The target is a PD(D/E)XK endonuclease domain-containing protein from Alphaproteobacteria.

Target sequence: MNRNAVISLGLARGFNAFLPVYDDGIDFILHSEAEGLLRKVQLKSRWTIDHKYTGRDIWIAFPIQAEWYLMPHDTMLELARRFGITDTGSWRDRGIYSKPRPSKELIAACAPWQFGPGRCCRGRDGTVRN

Starting nanobody, numbered sequentially along the chain: QVQLQESGGGLVQPGGSLRLSCAASGLTLSDYSVGWFRQAPGKEREFVAMIGKGTSFTDYADSVKGRFTISRDNGKNTVYLQMDSLKPEDTAVYYCAAAKDAGPFGFRASVYDSWGQGTQVTVSS

A model of the two together, with the target as the first chain:
């Protein structure tokens, strides 16, 4: 269900979606035909960084309070260093950190990466169309 | 009123280099995502490169990856595009643009609110 939600958002923003035959840390690919760009996407149920995604040009799709975000993993790791998250035991010991309730400061830093419906999904008077 | 001004364009031989600058007034560029786009005669404007606000994220069109480098100098309120190994197909008017919130869509011209006037780059033998 979460995969279908993110794919539907991608379609509304002019992407197509492709499922890889072999799962190598990529749940799906978003392709913008108009711009000829690919986004390798890993879906997570919450804000998550994982050493195995580092340096691979992988984007993380994750929700915060019913809002979806699409962010480069390595950008999320940069933020994690800024907020001291990479000093935690879970990161040092396992190379994984997952945040079910991000701080307001972390949410603010993620805000530009919101992956919501495009303007075509708003009504004429500013209401969201269903 | 926001104003973006490109500079550094010119005529250069194939294989040469240029550095474009995008200087801003009326806004603090460190608070914006900044993109470079280009348009050759008879073609649609195309994405070149962008640098995200608040992080070190950069993105490049495949055609320029490895040859072009975007950077910013917040002390000068300026964004640069270093263009190396220039080819005739890089000939175009280059525009800088600024967006408050480009997010995952910084390769799309439609997310940019402010645009410069453009600077001509010509790569010819």
């Amino acid at each position: 269900m979460n995969r279908n939600a993110v794919i539907s958002l991608g379609l509304a923003r002019g992407f197509n979606a492709f499922l890889p035959v072999y799962d190598d840390g990529i749940d799906f690919i978003l392709h913008s035909e108009a711009e000829g760009l690919l986004r390798k996407v890993q879906l997570k149920s919450r804000w998550t960084i994982d050493h195995k995604y580092t340096g691979r040009d992988i984007w993380i799709a994750f929700p915060i309070q019913a809002e979806w975000y699409l962010m480069p993993h390595d950008t999320m790791l940069e933020l994690a260093r800024r907020f001291g998250i990479t000093d935690t035991g879970s990161w040092r010991d396992r190379g994984i950190y997952s945040k079910p309730r991000p701080s307001k400061e972390l949410i603010a830093a993620c805000a530009p990466w919101q992956f919501g419906p495009g303007r075509c999904c708003r009504g004429r008077d500013g209401t969201v169309r269903n | 009123q926001v104003q973006l001004q490109e500079s550094g364009g010119g005529l250069v031989q194939p294989g040469g280099s240029l550095r474009l600058s995008c200087a801003a007034s009326g806004l603090t560029l460190s608070d914006y995502s900044v993109g470079w786009f280009r348009q050759a005669p008879g073609k649609e404007r195309e994405f070149v490169a962008m640098i995200g606000k608040g992080t070190s994220f950069t993105d490049y069109a495949d055609s320029v990856k490895g040859r072009f480098t975007i950077s910013r100098d917040n002390g000068k309120n300026t964004v640069y595009l270093q263009m190396d190994s220039l080819k005739p197909e890089d000939t175009a008017v280059y525009y800088c643009a600024a967006a408050k919130d480009a997010g995952p869509f910084g390769f799309r011209a439609s997310v940019y609110d402010s645009w410069g006037q453009g600077t001509q780059v010509t790569v010819s033998s």

Every structure and outcome described here was computed, and none was measured.

The first design changed the binder's phenylalanine 57 to glutamate. In CDR2, this ring had rested against the target's Trp59, Pro72 and Trp113. Predicted affinity fell sharply, and the starting nanobody remained the working design. No reliable binding arrangement emerged, probably because a charged carboxylate was a poor substitute for a ring among nonpolar neighbours.

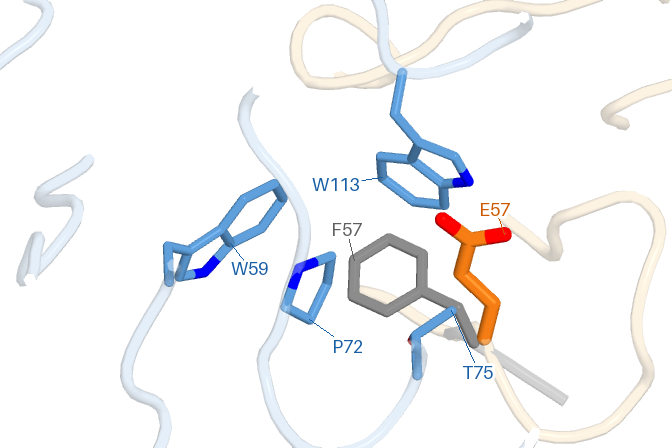
Phenylalanine 57 to glutamate, overlaid on the earlier pose near target Trp59, Pro72 and Trp113, with the old side chain gray, the new one orange and target residues blue. Each close-up shows one of several predicted models, with close polar atoms joined by dashes; the discussion ignores those that don't recur across predictions.

Two swaps came next: aspartate 31 to asparagine in CDR1 and glycine 52 to alanine in CDR2. Neither original residue had steadily touched the target. The pair scored above the starting nanobody and became the working design. Asn31 still made no lasting contact, while the methyl group of Ala52 reached the target's Trp113. That added packing was a plausible cause, although the swaps were not tested separately.

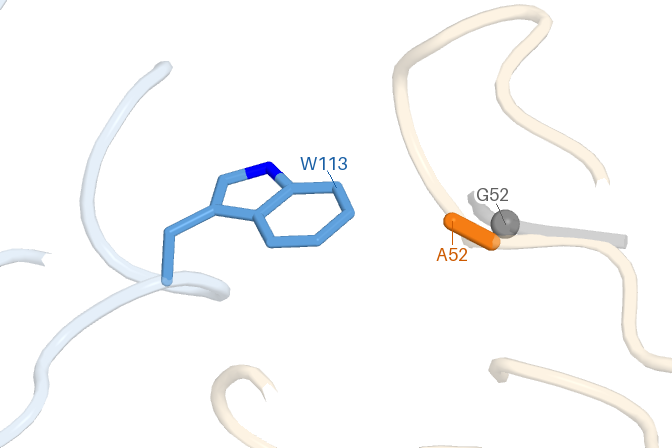
Glycine 52 to alanine, beside target Trp113.

In CDR3, phenylalanine 107, which lay against the target's Phe15, Glu35 and Leu37, was changed to tyrosine. Predicted affinity fell, and the swap was dropped. Tyrosine touched the same residues, so the contacts did not explain the loss. Its hydroxyl may have been awkward to accommodate on a ring in that position.

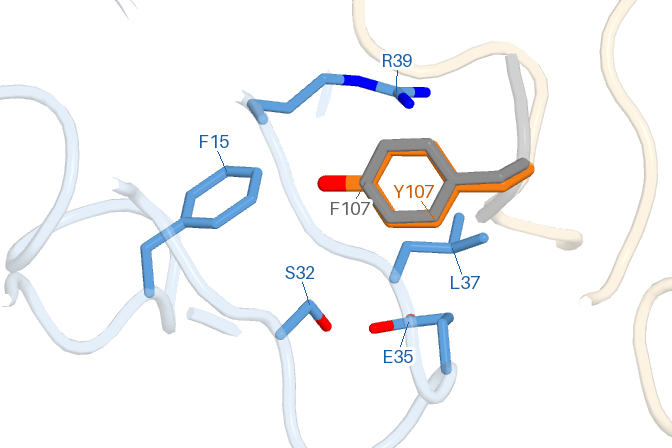
Phenylalanine 107 to tyrosine, near target Phe15, Glu35, Leu37 and Arg39.

Another design combined phenylalanine 107 to threonine with arginine 108 to leucine. Beside the ring at 107, the binder's Arg108 had formed a salt bridge with target Glu35 and a hydrogen bond to the backbone of target Arg13. This scored below the working design. Thr107 only grazed the target's Leu37 and Arg39, and Leu108 met Glu35 without any polar bond. The binder's Pro104 and Phe105 gained contacts, but these apparently did not make up for the lost ring and charge pair.

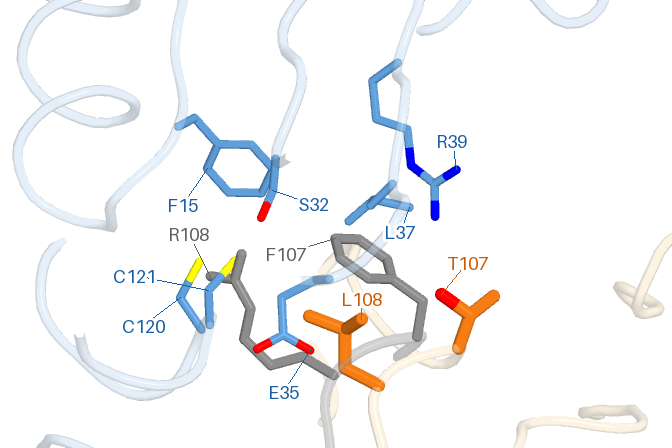
Phenylalanine 107 to threonine and arginine 108 to leucine, near target Phe15, Glu35, Leu37 and Arg39.

Glycine 54 to alanine was then tried with phenylalanine 107 to tyrosine and arginine 108 to glutamate. The backbone of Gly54, in CDR2, had hydrogen-bonded to target Arg82, while the CDR3 pair had flanked target Glu35. A large fall in predicted affinity followed, and the complex could not be modelled with confidence. Reversing the charge at 108 may have turned attraction to Glu35 into repulsion, though the tyrosine had already been unfavorable alone.

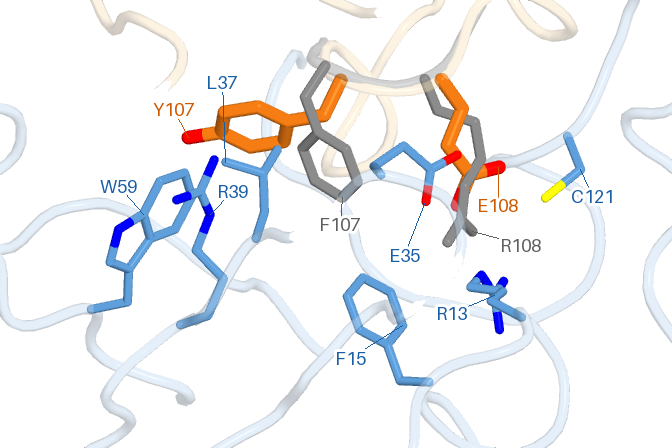
Phenylalanine 107 to tyrosine and arginine 108 to glutamate, overlaid on the earlier pose near target Arg13, Phe15, Glu35 and Leu37.

Threonine 55, a CDR2 residue touching Thr75 on a target helix, was changed to valine. Predicted affinity rose, and Val55 joined the working design. It kept the contact with Thr75 and added the target's Glu78 and Leu79. Valine has nearly the shape of threonine, with a methyl in place of the hydroxyl, so the gain likely came from a better nonpolar fit along the helix.

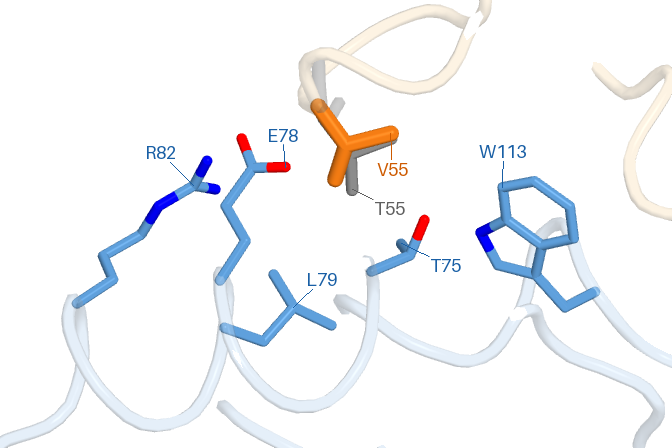
Threonine 55 to valine, beside target Thr75, Glu78 and Leu79.

The following design made three swaps: glycine 54 to lysine, phenylalanine 57 to valine and aspartate 113 to asparagine. The first two residues had engaged the target's Arg82 and its Trp59, Pro72 and Trp113 patch, respectively; the binder's Asp113, in CDR3, had no steady partner. The result scored far below the working design and yielded no dependable structure. Valine may have been too small to replace the ring, and lysine may have been repelled by Arg82, but their effects could not be separated.

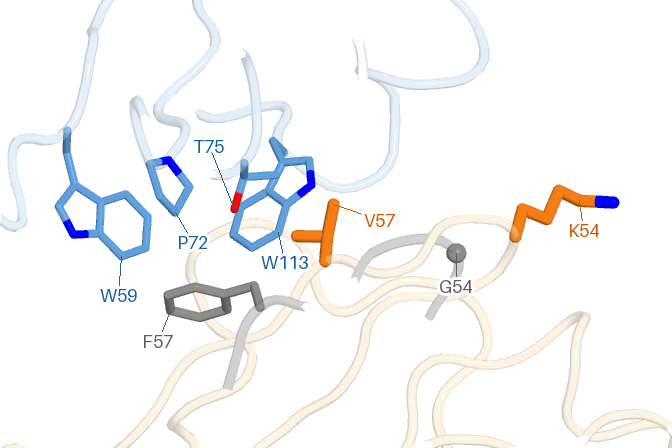
Phenylalanine 57 to valine and glycine 54 to lysine, shown with target Trp59, Pro72, Thr75 and Trp113.

Serine 110, in CDR3 and without a regular target contact, was changed to tyrosine. Predicted affinity stayed about level, so serine was retained. Tyr110 reached target Cys121, and the nanobody shifted, bringing its framework residues Phe47 and Asp62 against target Glu35, with Asp62 also meeting Gly36. The extra contacts brought no evident net benefit.

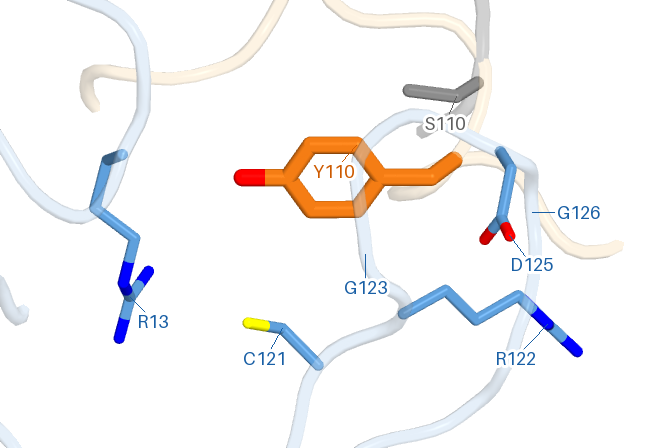
Serine 110 to tyrosine, near target Arg13, Cys121 and Arg122.

Serine 56 to proline, phenylalanine 57 to arginine and arginine 108 to glutamine were introduced together. Ser56, in CDR2, had hydrogen-bonded to target Glu78 through both backbone and side chain, Phe57 had covered the tryptophan patch, and Arg108 had paired with target Glu35. Predicted affinity fell steeply, with no trustworthy placement of the binder. Any of the swaps could have contributed: proline cannot donate hydrogen bonds, arginine brought charge to a nonpolar site, and glutamine cannot form a salt bridge.

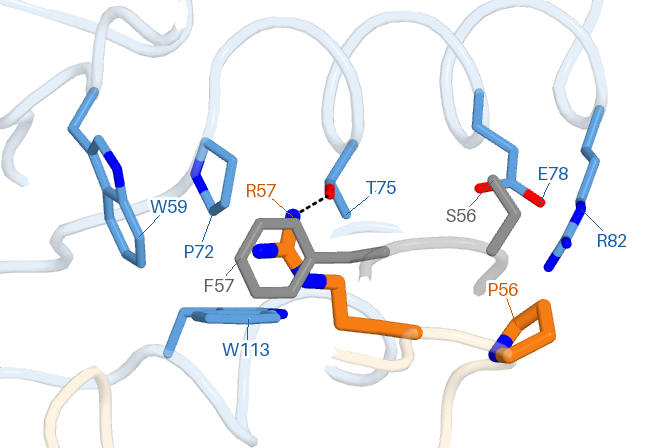
Serine 56 to proline and phenylalanine 57 to arginine, near target Trp59, Pro72, Glu78 and Trp113.

Serine 56, the partner of target Glu78, was next changed to threonine alone. This scored about even with the working design and was not adopted. Thr56 preserved both hydrogen bonds and added some packing against Glu78, suggesting that the shared hydroxyl and backbone mattered more than an extra methyl.

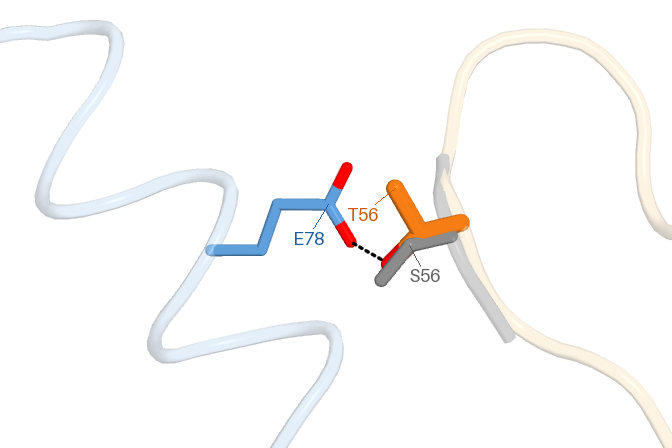
Serine 56 to threonine, beside target Glu78.

A further design carried valine 55 to leucine, proline 104 to asparagine and phenylalanine 107 to lysine. Val55 had lain along the target helix, Pro104 in CDR3 against target Leu70 and Trp113, and Phe107 against target Phe15, Glu35 and Leu37. The combination scored far below the working design. Leu55 lost Leu79, and Lys107 kept only Leu37. Asn104 hydrogen-bonded to the target backbone at Leu70, Pro112, Trp113 and Gln114, but those bonds may not have repaid the lost packing and the cost of burying an amide.

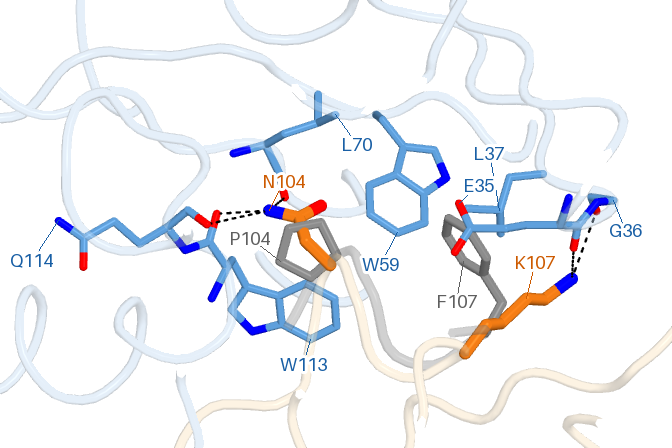
Proline 104 to asparagine and phenylalanine 107 to lysine, near target Leu37, Leu70, Trp113 and Gln114.

Phenylalanine 57 to serine tested another side chain against the target's Trp59, Pro72 and Trp113. Predicted affinity fell a long way. Ser57 left that patch and hydrogen-bonded to target Thr75, and the binder's Lys65 gained a salt bridge with target Asp57. Meanwhile, the binder's Gly54 and Ser56 lost their bonds to target Arg82 and Glu78. The ring therefore seemed to hold the surrounding loop in place as well as covering its own patch.

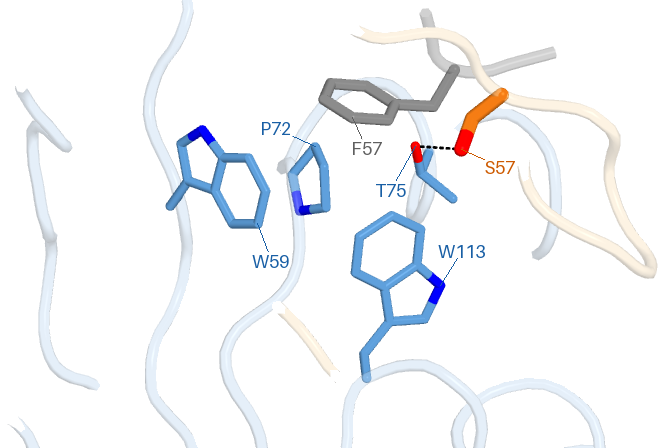
Phenylalanine 57 to serine, near target Trp59, Pro72, Thr75 and Trp113.

Alanine 52 to glutamate was combined with proline 104 to valine and phenylalanine 107 to arginine. On the target, Ala52 had touched Trp113, Pro104 had touched Leu70 and Trp113, and Phe107 had touched Phe15, Glu35 and Leu37. Predicted affinity rose, and all three swaps entered the working design.

Glu52 lay across target Pro112 and Trp113. Val104 extended its nonpolar contacts to target Trp59 and Phe115 and formed a backbone hydrogen bond with Pro112, as the binder's Gly103 lost one. Unlike proline, valine has a backbone NH to donate. Arg107 stayed against Leu37 and hydrogen-bonded to the target backbone at Glu35 and Gly36, despite the nearby positive charge of target Arg39. The binder's Asp101 also engaged target Ala111, Pro112 and Arg119. The gain could not be assigned to any one swap.

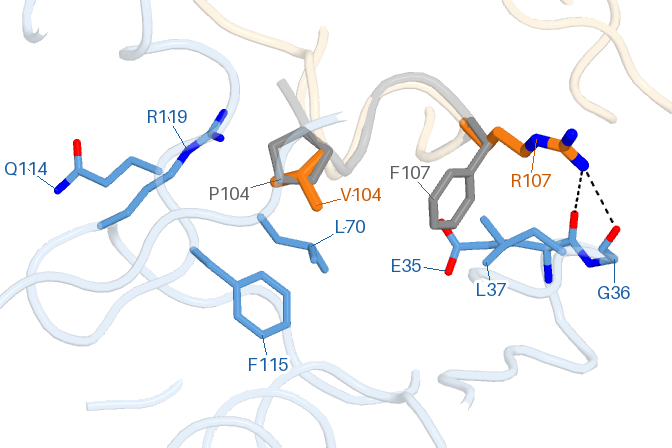
Proline 104 to valine and phenylalanine 107 to arginine, near target Glu35, Gly36, Leu37, Leu70 and Phe115.

Glutamate 52, resting on the target's Pro112 and Trp113, was then shortened to aspartate. The design scored far below its parent. Asp52 merely brushed Trp113, while the binder's Asp101 lost target Ala111 and its Val104 lost target Trp59. Since the charge was unchanged, length probably mattered: glutamate could lay its methylene groups on the rings while holding its carboxylate farther out.

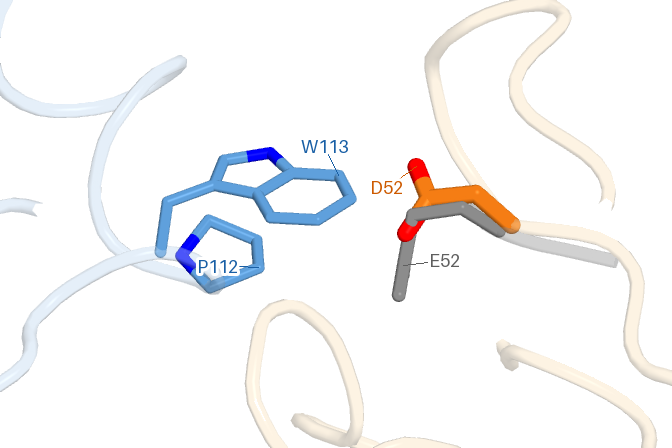
Glutamate 52 to aspartate, beside target Pro112 and Trp113.

Glutamate 52 to asparagine was tried with phenylalanine 105 to glycine and arginine 107 to phenylalanine. Glu52 had met target Pro112 and Trp113, Arg107 had bonded to the target backbone, and Phe105 in CDR3 had nestled among target Arg13, Phe15, Phe115 and Arg119. Predicted affinity fell heavily, and no convincing complex was obtained. Removing the ring at 105 likely left a gap, although the other swaps could also have contributed.

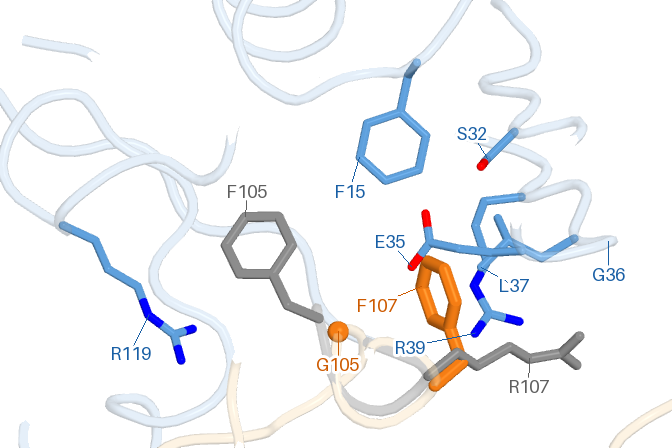
Phenylalanine 105 to glycine and arginine 107 to phenylalanine, overlaid on the earlier pose near target Phe15, Glu35, Leu37 and Arg119.

Alanine 102, in CDR3 and only lightly touching target Pro112 and Arg119, was changed to proline. The fall in predicted affinity was large. Pro102 still skimmed Pro112, but the binder's Glu52 lost that target residue, Asp101 lost target Ala111, and Val104 lost its backbone bond to Pro112 while gaining target Phe15. Proline's restricted backbone probably bent the loop away from its earlier fit.

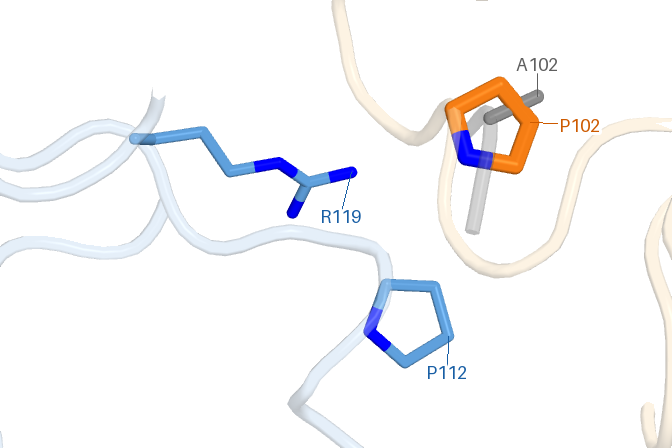
Alanine 102 to proline, near target Pro112 and Arg119.

Glycine 54 to arginine, valine 104 to leucine and arginine 108 to tyrosine made up another design. Gly54 had bonded to target Arg82, Val104 had sat among the target's nonpolar rings, and Arg108 had paired with target Glu35 and bonded to the target backbone at Arg13 and Arg122. It scored far below the working design. Arg54 and Leu104 kept their predecessors' contacts, whereas Tyr108 touched target Glu35 and Cys121 without polar bonds. That loss was the most visible explanation, though crowding or repulsion at the other sites remained possible.

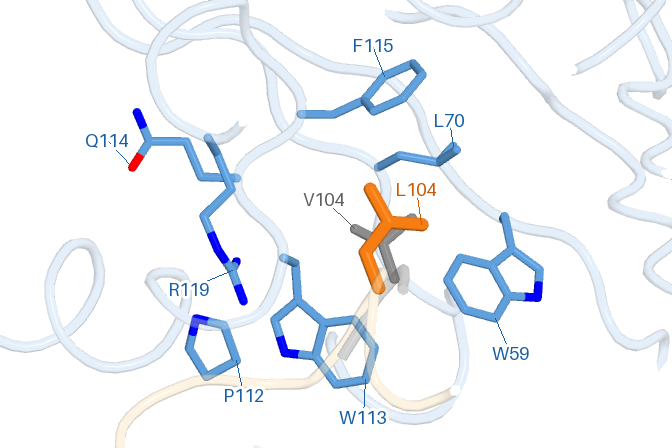
Valine 104 to leucine, among target Trp59, Leu70, Pro112, Trp113 and Phe115.

Three CDR3 swaps were made together: aspartate 101 to asparagine, glycine 103 to leucine and arginine 107 to histidine. On the target, Asp101 had engaged Ala111, Pro112 and Arg119, Gly103 had grazed Pro112 and Trp113, and Arg107 had bonded to Glu35 and Gly36. Predicted affinity fell markedly. Leu103 pressed against Pro112, but Asn101 had no steady contact and His107 kept only Leu37. The binder's Phe105 and Arg108 also lost target Arg119 and Arg122, respectively, suggesting that the loop had loosened more widely.

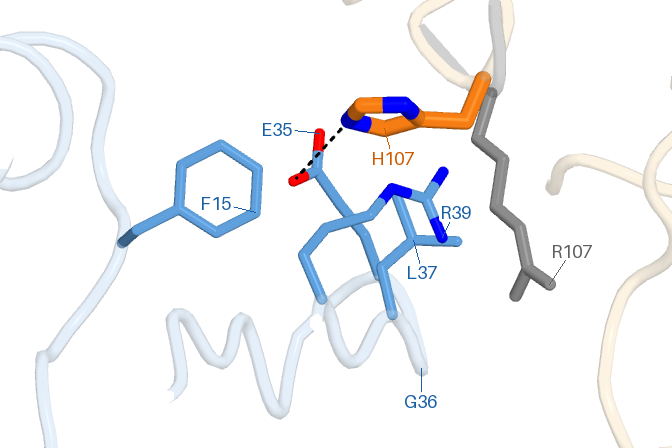
Arginine 107 to histidine, near target Glu35, Gly36, Leu37 and Arg39.

The best design overall carried Asn31, Glu52, Val55, Val104 and Arg107. Its predicted affinity rose far above that of the starting nanobody, and its interface was modelled with confidence.

Final sequence: QVQLQESGGGLVQPGGSLRLSCAASGLTLSNYSVGWFRQAPGKEREFVAMIEKGVSFTDYADSVKGRFTISRDNGKNTVYLQMDSLKPEDTAVYYCAAAKDAGVFGRRASVYDSWGQGTQVTVSS

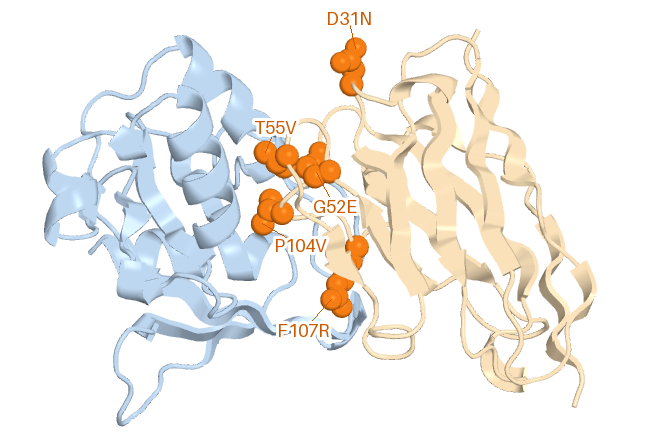
The final complex, with the target pale blue, the binder pale orange and the side chains that differ from the start shown as orange spheres.

The predictions favored a binder that covered the target's nonpolar surface around Trp59 and Trp113 with both CDR2 and CDR3. In CDR2, that meant phenylalanine at 57, the reach of glutamate at 52, and valine at 55 against the target helix. Serine or threonine at 56 bonded to target Glu78, while the binder's Gly54 and Asp59 met target Arg82 and Arg39. In CDR3, the favored set was valine at 104, a ring at 105 near target Phe15 and Phe115, arginines at 107 and 108 around target Glu35, and aspartate at 101, although the evidence for these came from combined swaps.

The clearest things to avoid were a small polar or acidic residue at 57, aspartate at 52 and proline at 102. Tyrosine at 107 was also disfavored, and every design that replaced Gly54 or Arg108 scored lower, always with other swaps present. Across these predictions, new contacts did not make up for losing the ones that held the two loops against the target.